Interviewer: How does a binder grip helices where exposed leucines lie among charged side chains? That is the problem posed by this site on RaiA, a ribosome-associated translation inhibitor from an Acidobacteriota bacterium.

The target sequence is: MTSGGGQPVRLNLTGRHVSISEELHALVEAQVERVDRIMKDSAVSARVVLDLEGGRHCVDVKVHAREDHILPGAAEAESWDASLHAAFDKVLHQAHTVKGKWESRNRRGAKAGAVPGKPPETATA

The starting 87-residue minibinder is: SDEEKKELIEEVIKALEDLVKDPKLMTFENVASVFREIKKVFKKLSKKNRKILYKKIKKVLKEMKKRYGESVLTFYSEHMTRKIFSQ

Modelled complex:
């Protein structure tokens, strides 16, 4: 969980053509906490726009992470739980990709000097 | 009375369990409604009975996570539980 010492992700939640009830706000907060946990405090803020037009539950998410990474996700569905699921899954897939790149760079950095006579692709010894 | 409070606990727990057992009932509206009732019951309980309610909710959430994984409604339910019981 995120209680291990990081700051909470700042959430900016906007409703367009929909009032944001306490319950709907909490539904979004739960998804933001899910992202925060996966990113282990690398997420700084989230902007979430909810729009309801003709039964279309539209969600637009942008998570702002450290090193100026922006992780977008957008989806439409027939319910808030379905559209939030889809939108935040897209954010999380990108979060895993970015996290994997950070972890891969750390491994290459640590091993750059351990491959005698053969430099890594991104380094010149 | 204490017996009335225990009955309130069993009623909200059964409501939550009934949702978890039936995927067609696992909707945001139904889950939010049950947690609204859990919050009302929580406010009426002593510290002792709040601990009992918490333990029972955690058991149901464990089953919810087992059946539905880390779904939006599982995260919502965990979030609401922390929010209510952080009082």
């Amino acid at each position: 969980m995120t209680s291990g010492g990081g700051q909470p992700v700042r959430l900016n939640l906007t409703g367009r053509h929909v009032s944001i009830s306490e319950e709907l706000h909490a539904l979004v907060e739960a998804q933001v906490e899910r992202v925060d946990r996966i990113m282990k405090d690398s997420a700084v803020s989230a902007r979430v726009v909810l729009d309801l037009e003709g039964g279309r539950h539209c969600v637009d998410v942008k998570v702002h992470a450290r090193e100026d990474h922006i992780l977008p996700g957008a989806a439409e569905a027939e319910s808030w739980d379905a559209s939030l699921h889809a939108a935040f899954d897209k954010v999380l897939h990108q979060a895993h990709t970015v996290k994997g790149k950070w972890e891969s760079r750390n491994r290459r950095g640590a091993k750059a000097g351990a491959v005698p006579g053969k430099p890594p692709e991104t380094a010149t010894a | 009375s204490d017996e009335e409070k225990k009955e309130l606990i069993e009623e909200v727990i059964k409501a939550l369990e009934d949702l978890v057992k039936d995927p067609k009932l696992m909707t945001f509206e139904n889950v939010a409604s049950v947690f609204r009732e859990i919050k009302k019951v929580f406010k009426k309980l002593s510290k002792k009975n709040r601990k009992i309610l918490y333990k029972k909710i955690k058991k149901v959430l464990k089953e919810m996570k087992k059946r539905y994984g880390e779904s939006v409604l599982t995260f919502y339910s965990e979030h609401m539980t922390r929010k209510i019981f952080s009082q």

Designer: It has to cover greasy surface while leaving the charges a partner or access to water. Every structure and binding effect we discuss is computed, not measured.

Interviewer: The binder's Phe28, in helix 2, rests against target Glu23, Leu24, Leu27 and Asp81. Can Phe28Leu out-bind the starting design?

Designer: No, it is predicted to fall short, with no reliable bound arrangement. Leucine probably covers this patch less well than a broad ring. The start remains the parent sequence, which each candidate must beat.

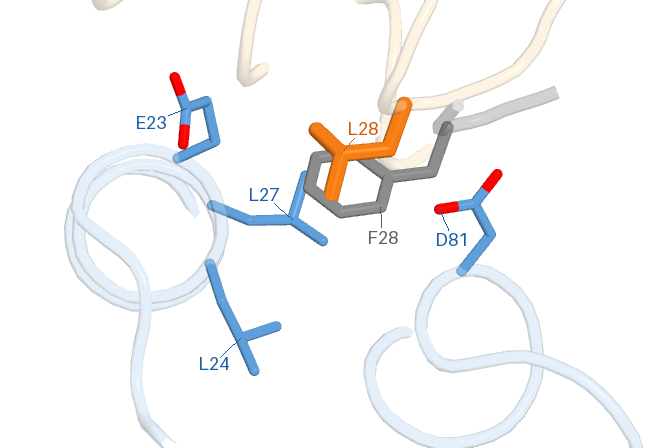
Phe28Leu beside target Glu23, Leu24, Leu27 and Asp81, with the old side chain gray, the new one orange and target residues blue. Dashes in these pictures mark polar contacts in a single prediction; a bond that most other predictions lack is treated as absent in the text.

Interviewer: The binder's loop residue Glu70 forms a salt bridge with target Arg37, and Lys83 in its helix 4 grazes target Glu29. What is your verdict on Glu70Arg+Lys83Tyr?

Designer: Very unfavourable; predicted binding drops sharply, and the binder's placement is uncertain. Arginine may repel target Arg37, though either mutation could be responsible.

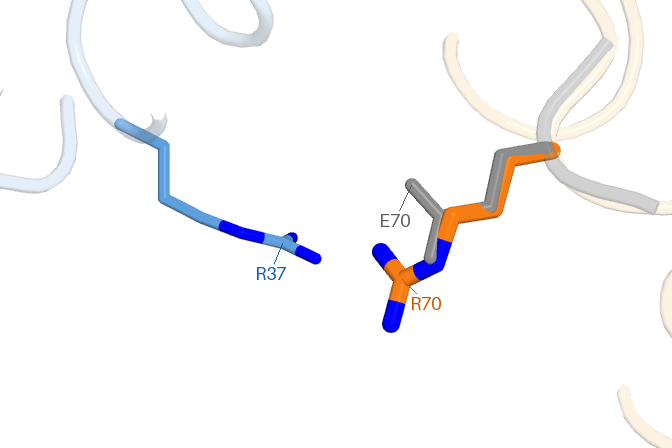
Glu70Arg beside target Arg37.

Interviewer: Phe75, in binder helix 4, lies against target Arg34 and Arg37. Does Phe75Ala make a weaker binder?

Designer: No, a stronger one is predicted, and it becomes the parent sequence. Alanine only brushes target Ala30 and Gln31, and binder His79 stops packing against target Glu33. The contacts don't explain the gain; perhaps the ring hindered how the helix settles.

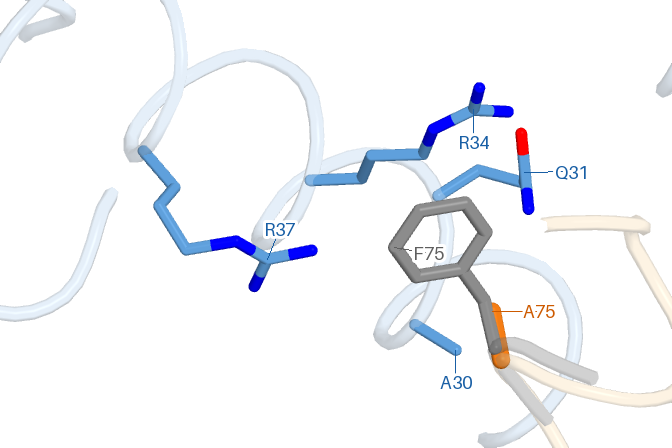
Phe75Ala with target Ala30, Gln31, Arg34 and Arg37.

Interviewer: Val72, in the same binder helix, nestles among target Leu27, Gln31, Asp81 and His85. Can Val72Arg out-bind the new parent sequence?

Designer: No, it falls far short in the prediction, with no dependable complex. A long, charged side chain probably fits poorly here, despite the nearby aspartate.

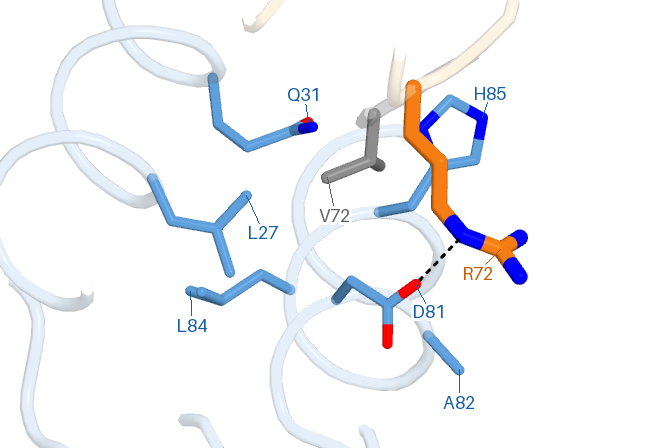
Val72Arg among target Leu27, Gln31, Asp81 and His85.

Interviewer: Binder Phe28 still covers target Leu24 and Leu27, while Ser77 in helix 4 has no lasting target contact. How do you judge Phe28Leu+Ser77Leu?

Designer: Strongly unfavourable; computed binding goes far down, leaving no trustworthy contacts. Losing the ring is a likely cause, but this pair doesn't isolate it.

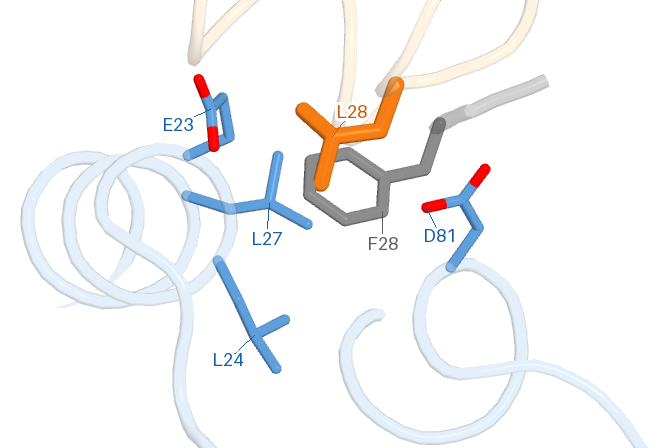
Phe28Leu with target Glu23, Leu24, Leu27 and Asp81.

Interviewer: Ala32 in binder helix 2 touches target Glu23, and binder Ala75 skims target Ala30 and Gln31. Does Ala32Val+Ala75Phe weaken binding?

Designer: Yes, greatly, by prediction, and no clear docking emerges. Restoring the ring presumably undoes the earlier gain, and valine may add crowding.

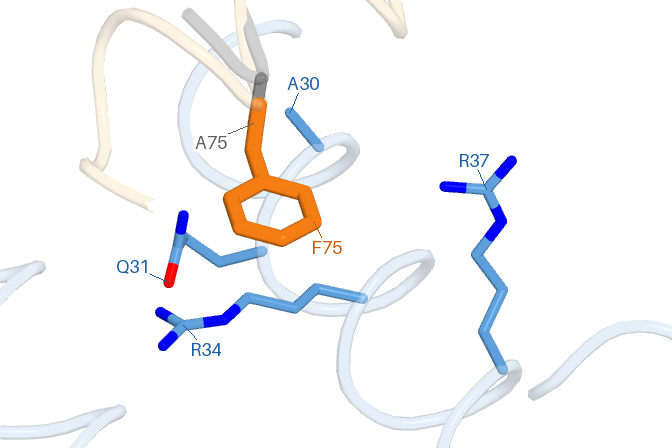
Ala75Phe with target Ala30, Gln31, Arg34 and Arg37.

Interviewer: His79, in binder helix 4, sits on target Ala26 and Ala30 and hydrogen-bonds to target Glu29 and Glu33. Can His79Phe bind better?

Designer: No, it is expected to bind far worse, and its position is unresolved. Phenylalanine keeps a ring but cannot donate those hydrogen bonds, which probably matters.

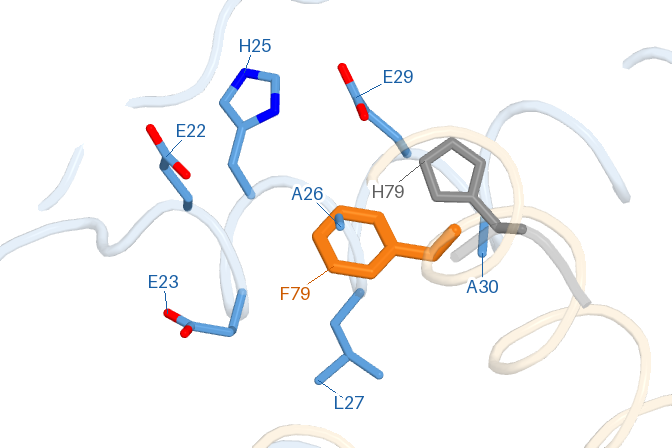
His79Phe laid onto the parent sequence's pose, near target Ala26, Glu29 and Ala30.

Interviewer: Binder Glu70 now has a backbone hydrogen bond with target Arg34, and Leu73 in binder helix 4 leans on target Asp81. Your verdict on Glu70Ser+Leu73Lys?

Designer: Unfavourable; modelled binding goes down. Lysine gains a salt bridge to target Asp81, but serine only grazes target Arg34, and binder Phe28 loses target Leu24. The new charge pair apparently cannot repay those losses.

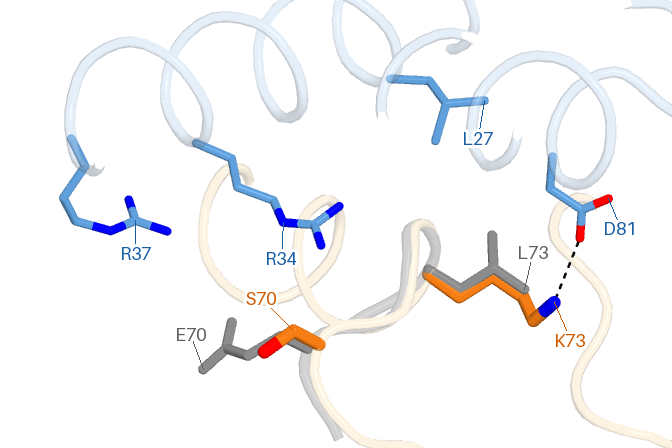
Glu70Ser+Leu73Lys with target Leu27, Arg34, Arg37 and Asp81.

Interviewer: In binder helix 4, Tyr76 covers target Ala26 and Leu27, and Met80 just reaches that alanine. Does Tyr76Lys+Met80His make a weaker binder?

Designer: Yes, much weaker in the prediction, without a credible pose. Replacing an aromatic cover with a charge is the likelier cause, though neither mutation appears alone.

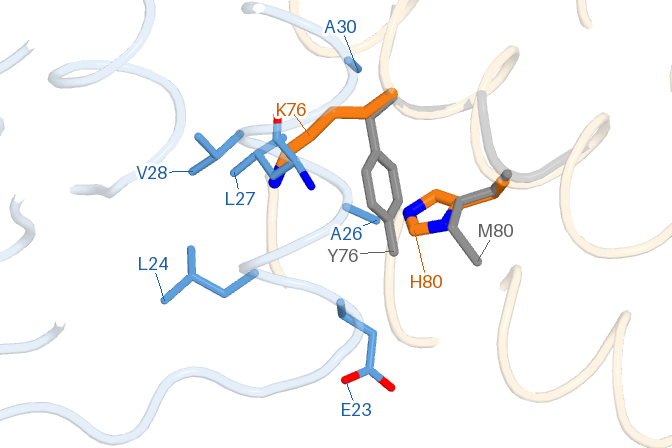
Tyr76Lys+Met80His laid onto the parent sequence's pose, near target Ala26 and Leu27.

Interviewer: Back at the binder ring over target Leu24 and Leu27, can Phe28Met out-bind the parent sequence?

Designer: No, predicted binding falls far short, and the binder cannot be placed reliably. Methionine is greasy but flexible, suggesting that hydrophobicity alone is insufficient.

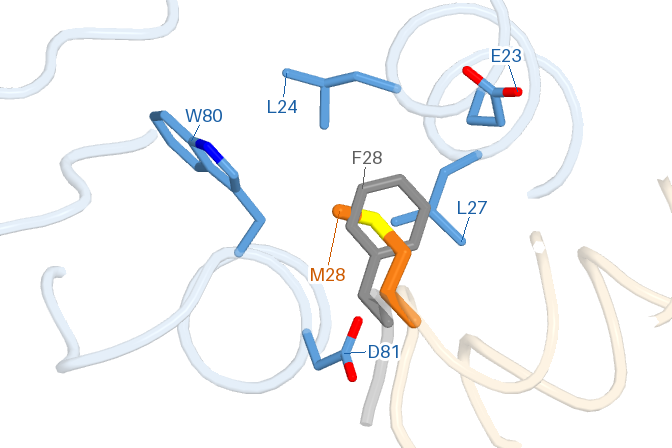
Phe28Met with target Glu23, Leu24, Leu27, Trp80 and Asp81.

Interviewer: What about Phe28Leu alone at that patch, now with Ala75 in the binder?

Designer: Very unfavourable; computed binding drops steeply, again with no settled pose. Both aliphatic replacements point to a need for phenylalanine's size and flat shape.

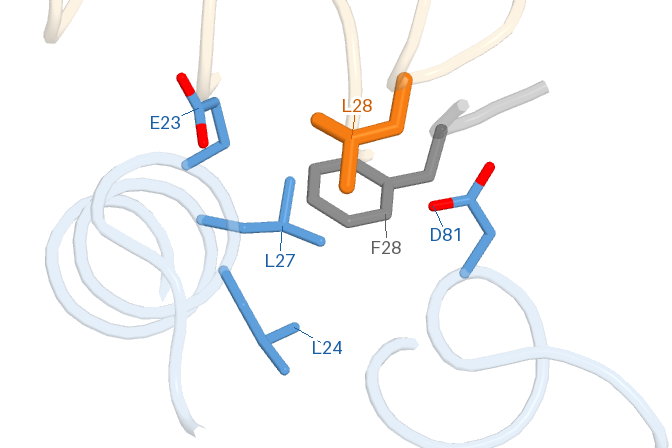
Phe28Leu against target Glu23, Leu24, Leu27 and Asp81.

Interviewer: Arg36, in binder helix 2, forms a salt bridge with target Glu23, while binder Val72 contacts target Leu27, Gln31, Asp81 and His85. Does Arg36Ala+Val72Ile weaken binding?

Designer: Yes, it is predicted to. The bridge disappears, and isoleucine trades target Asp81 and His85 for Leu84. Backbone hydrogen bonds appear between binder Ile72 and target Gln31, and between binder Phe28 and target Asp81. The lost bridge or added bulk may outweigh them.

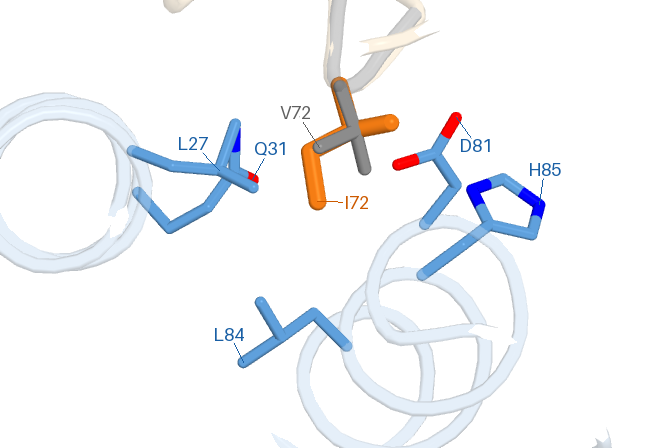
Val72Ile among target Leu27, Gln31, Asp81, Leu84 and His85.

Interviewer: Val72Leu+Ala75Gly changes that same valine and the binder alanine skimming target Ala30 and Gln31. Can this candidate bind better?

Designer: No, it falls short in the prediction. Leucine keeps valine's partners and adds target Leu84, glycine brushes only target Ala30, and binder Leu73 loses target Asp81. Leucine may displace its neighbour, or glycine may loosen the helix.

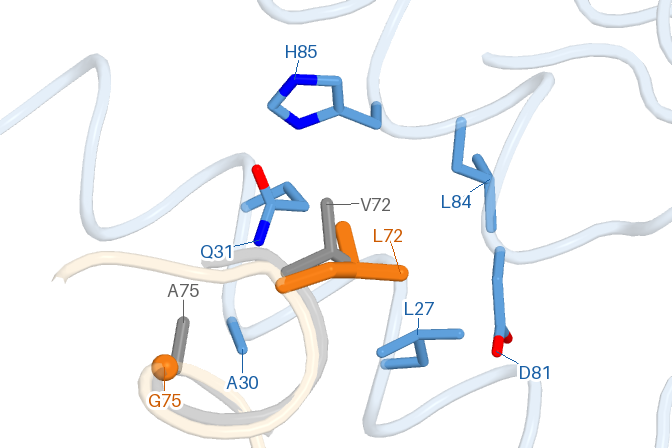
Val72Leu+Ala75Gly with target Leu27, Ala30, Gln31, Asp81, Leu84 and His85.

Interviewer: Val72Thr puts a hydroxyl where the valine meets target Leu27 and its polar neighbours. Your verdict?

Designer: Unfavourable; expected binding declines. Threonine hydrogen-bonds to target Gln31 and His85 and still touches Asp81, but loses Leu27. Those bonds may not repay the cost of taking a hydroxyl out of water.

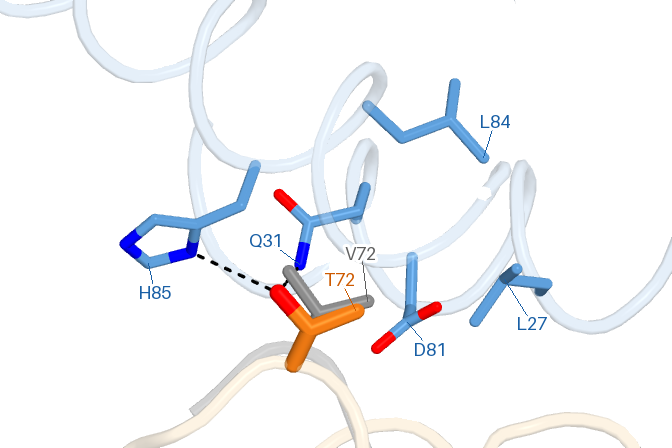
Val72Thr among target Leu27, Gln31, Asp81 and His85.

Interviewer: Does Glu70Met, at the binder's backbone hydrogen bond with target Arg34, make a weaker binder?

Designer: No, predicted binding is about unchanged, and the parent sequence stays. Methionine only just meets target Arg34, so that bond and the glutamate's charge seem to contribute little here.

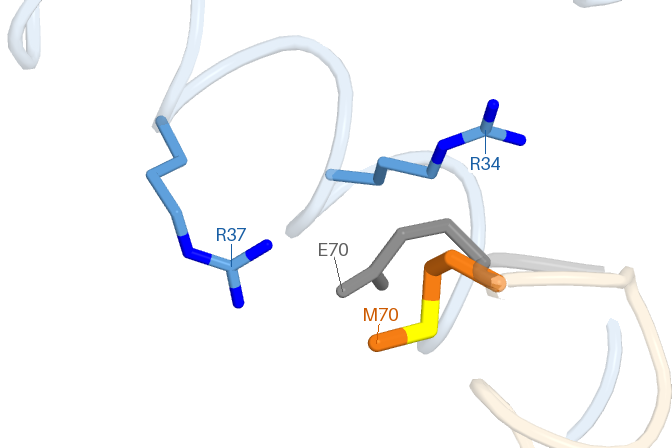
Glu70Met beside target Arg34 and Arg37.

Interviewer: Glu70Asp+Val72Ala shortens both the binder's glutamate at target Arg34 and its valine among target Leu27, Gln31, Asp81 and His85. Can it out-bind the parent sequence?

Designer: Yes, it is predicted to, and both mutations carry forward. Aspartate lightly touches target Arg34 and His85, while alanine packs only against target Asp81. Less bulk may let the helix seat more comfortably, but neither mutation can take sole credit.

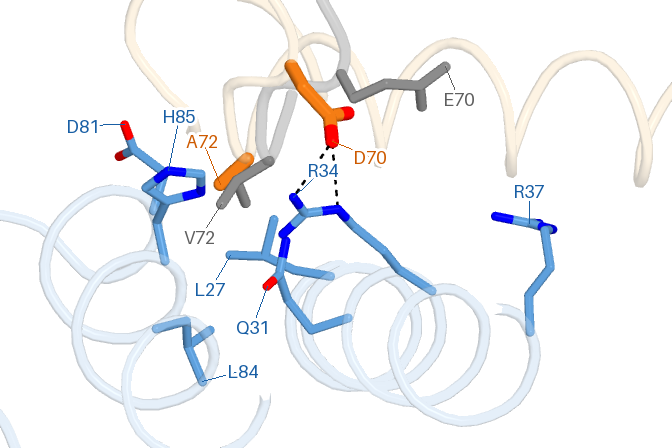
Glu70Asp+Val72Ala with target Leu27, Gln31, Arg34, Asp81 and His85.

Interviewer: In binder helix 4, Leu73 rests on target Asp81 and Arg82 forms a salt bridge with target Glu33. How do you judge Leu73Tyr+Arg82Glu?

Designer: Very unfavourable; modelled binding plunges, with no convincing complex. Glutamate probably repels target Glu33, and tyrosine may be too bulky.

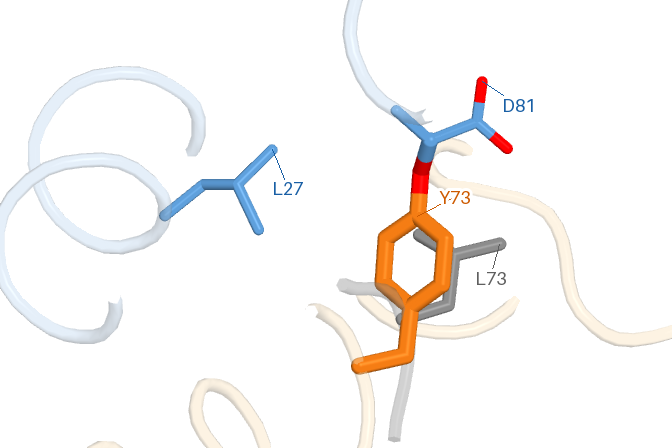
Leu73Tyr beside target Leu27 and Asp81.

Interviewer: Neither Asp18 in binder helix 1 nor Tyr68 in binder helix 3 touches the target consistently. Does Asp18Asn+Tyr68Ser make a weaker binder?

Designer: No, a stronger one by prediction, so both are kept. Neither new residue makes a steady target contact, so the contacts leave this gain unexplained.

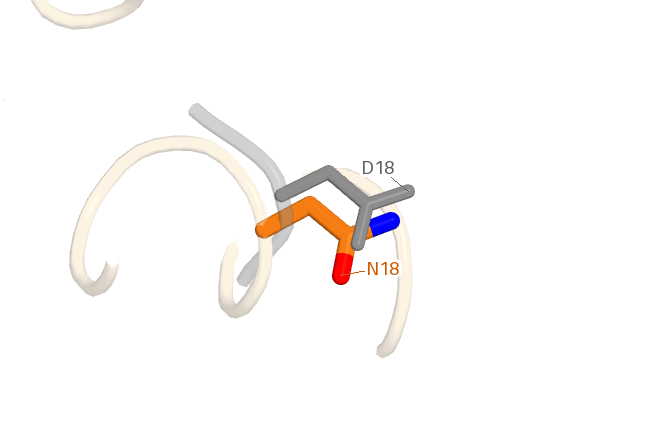
Asp18Asn, with no target residue close enough to be drawn.

Interviewer: Which design comes out best overall?

Designer: The one carrying Asp18Asn+Tyr68Ser+Glu70Asp+Val72Ala+Phe75Ala, predicted to bind far better than the start. In its confidently modelled interface, binder Asp70 has a salt bridge with target Arg34 and a backbone hydrogen bond with target His85, and binder Ala72 lies against target Asp81 and His85.

Its sequence is: SDEEKKELIEEVIKALENLVKDPKLMTFENVASVFREIKKVFKKLSKKNRKILYKKIKKVLKEMKKRSGDSALTAYSEHMTRKIFSQ

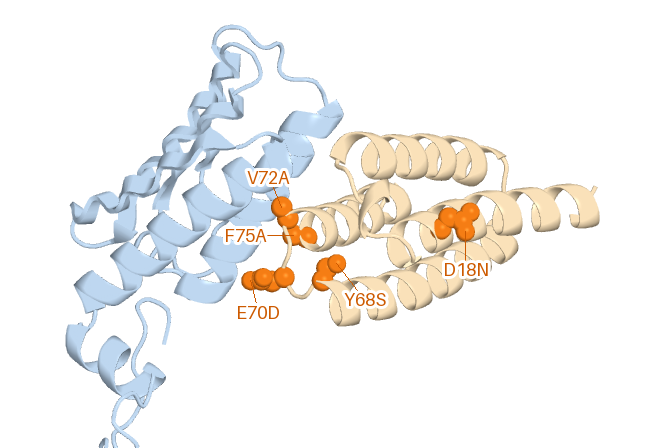
The whole final complex, with the target pale blue, the binder pale orange and side chains that differ from the start as orange spheres.

Interviewer: So what does this target want from a binder?

Designer: The predictions favour aromatic cover for the greasy patch: binder Phe28 over target Leu24 and Leu27, and probably binder Tyr76 over target Ala26 and Leu27. They also favour a hydrogen-bonding ring, binder His79, facing target Glu29 and Glu33. The best design keeps its Arg36 and Arg82 paired with target Glu23 and Glu33, and its Leu73 against target Asp81, though the evidence for these comes from paired mutations.

Small side chains are favoured at binder position 75 and, alongside Asp70, at 72, with alanine at both. The predictions argue against leucine or methionine at binder position 28, phenylalanine at 75 or 79, arginine or threonine at 72, and probably like charges facing each other. Extra contacts alone are no guarantee of better predicted binding.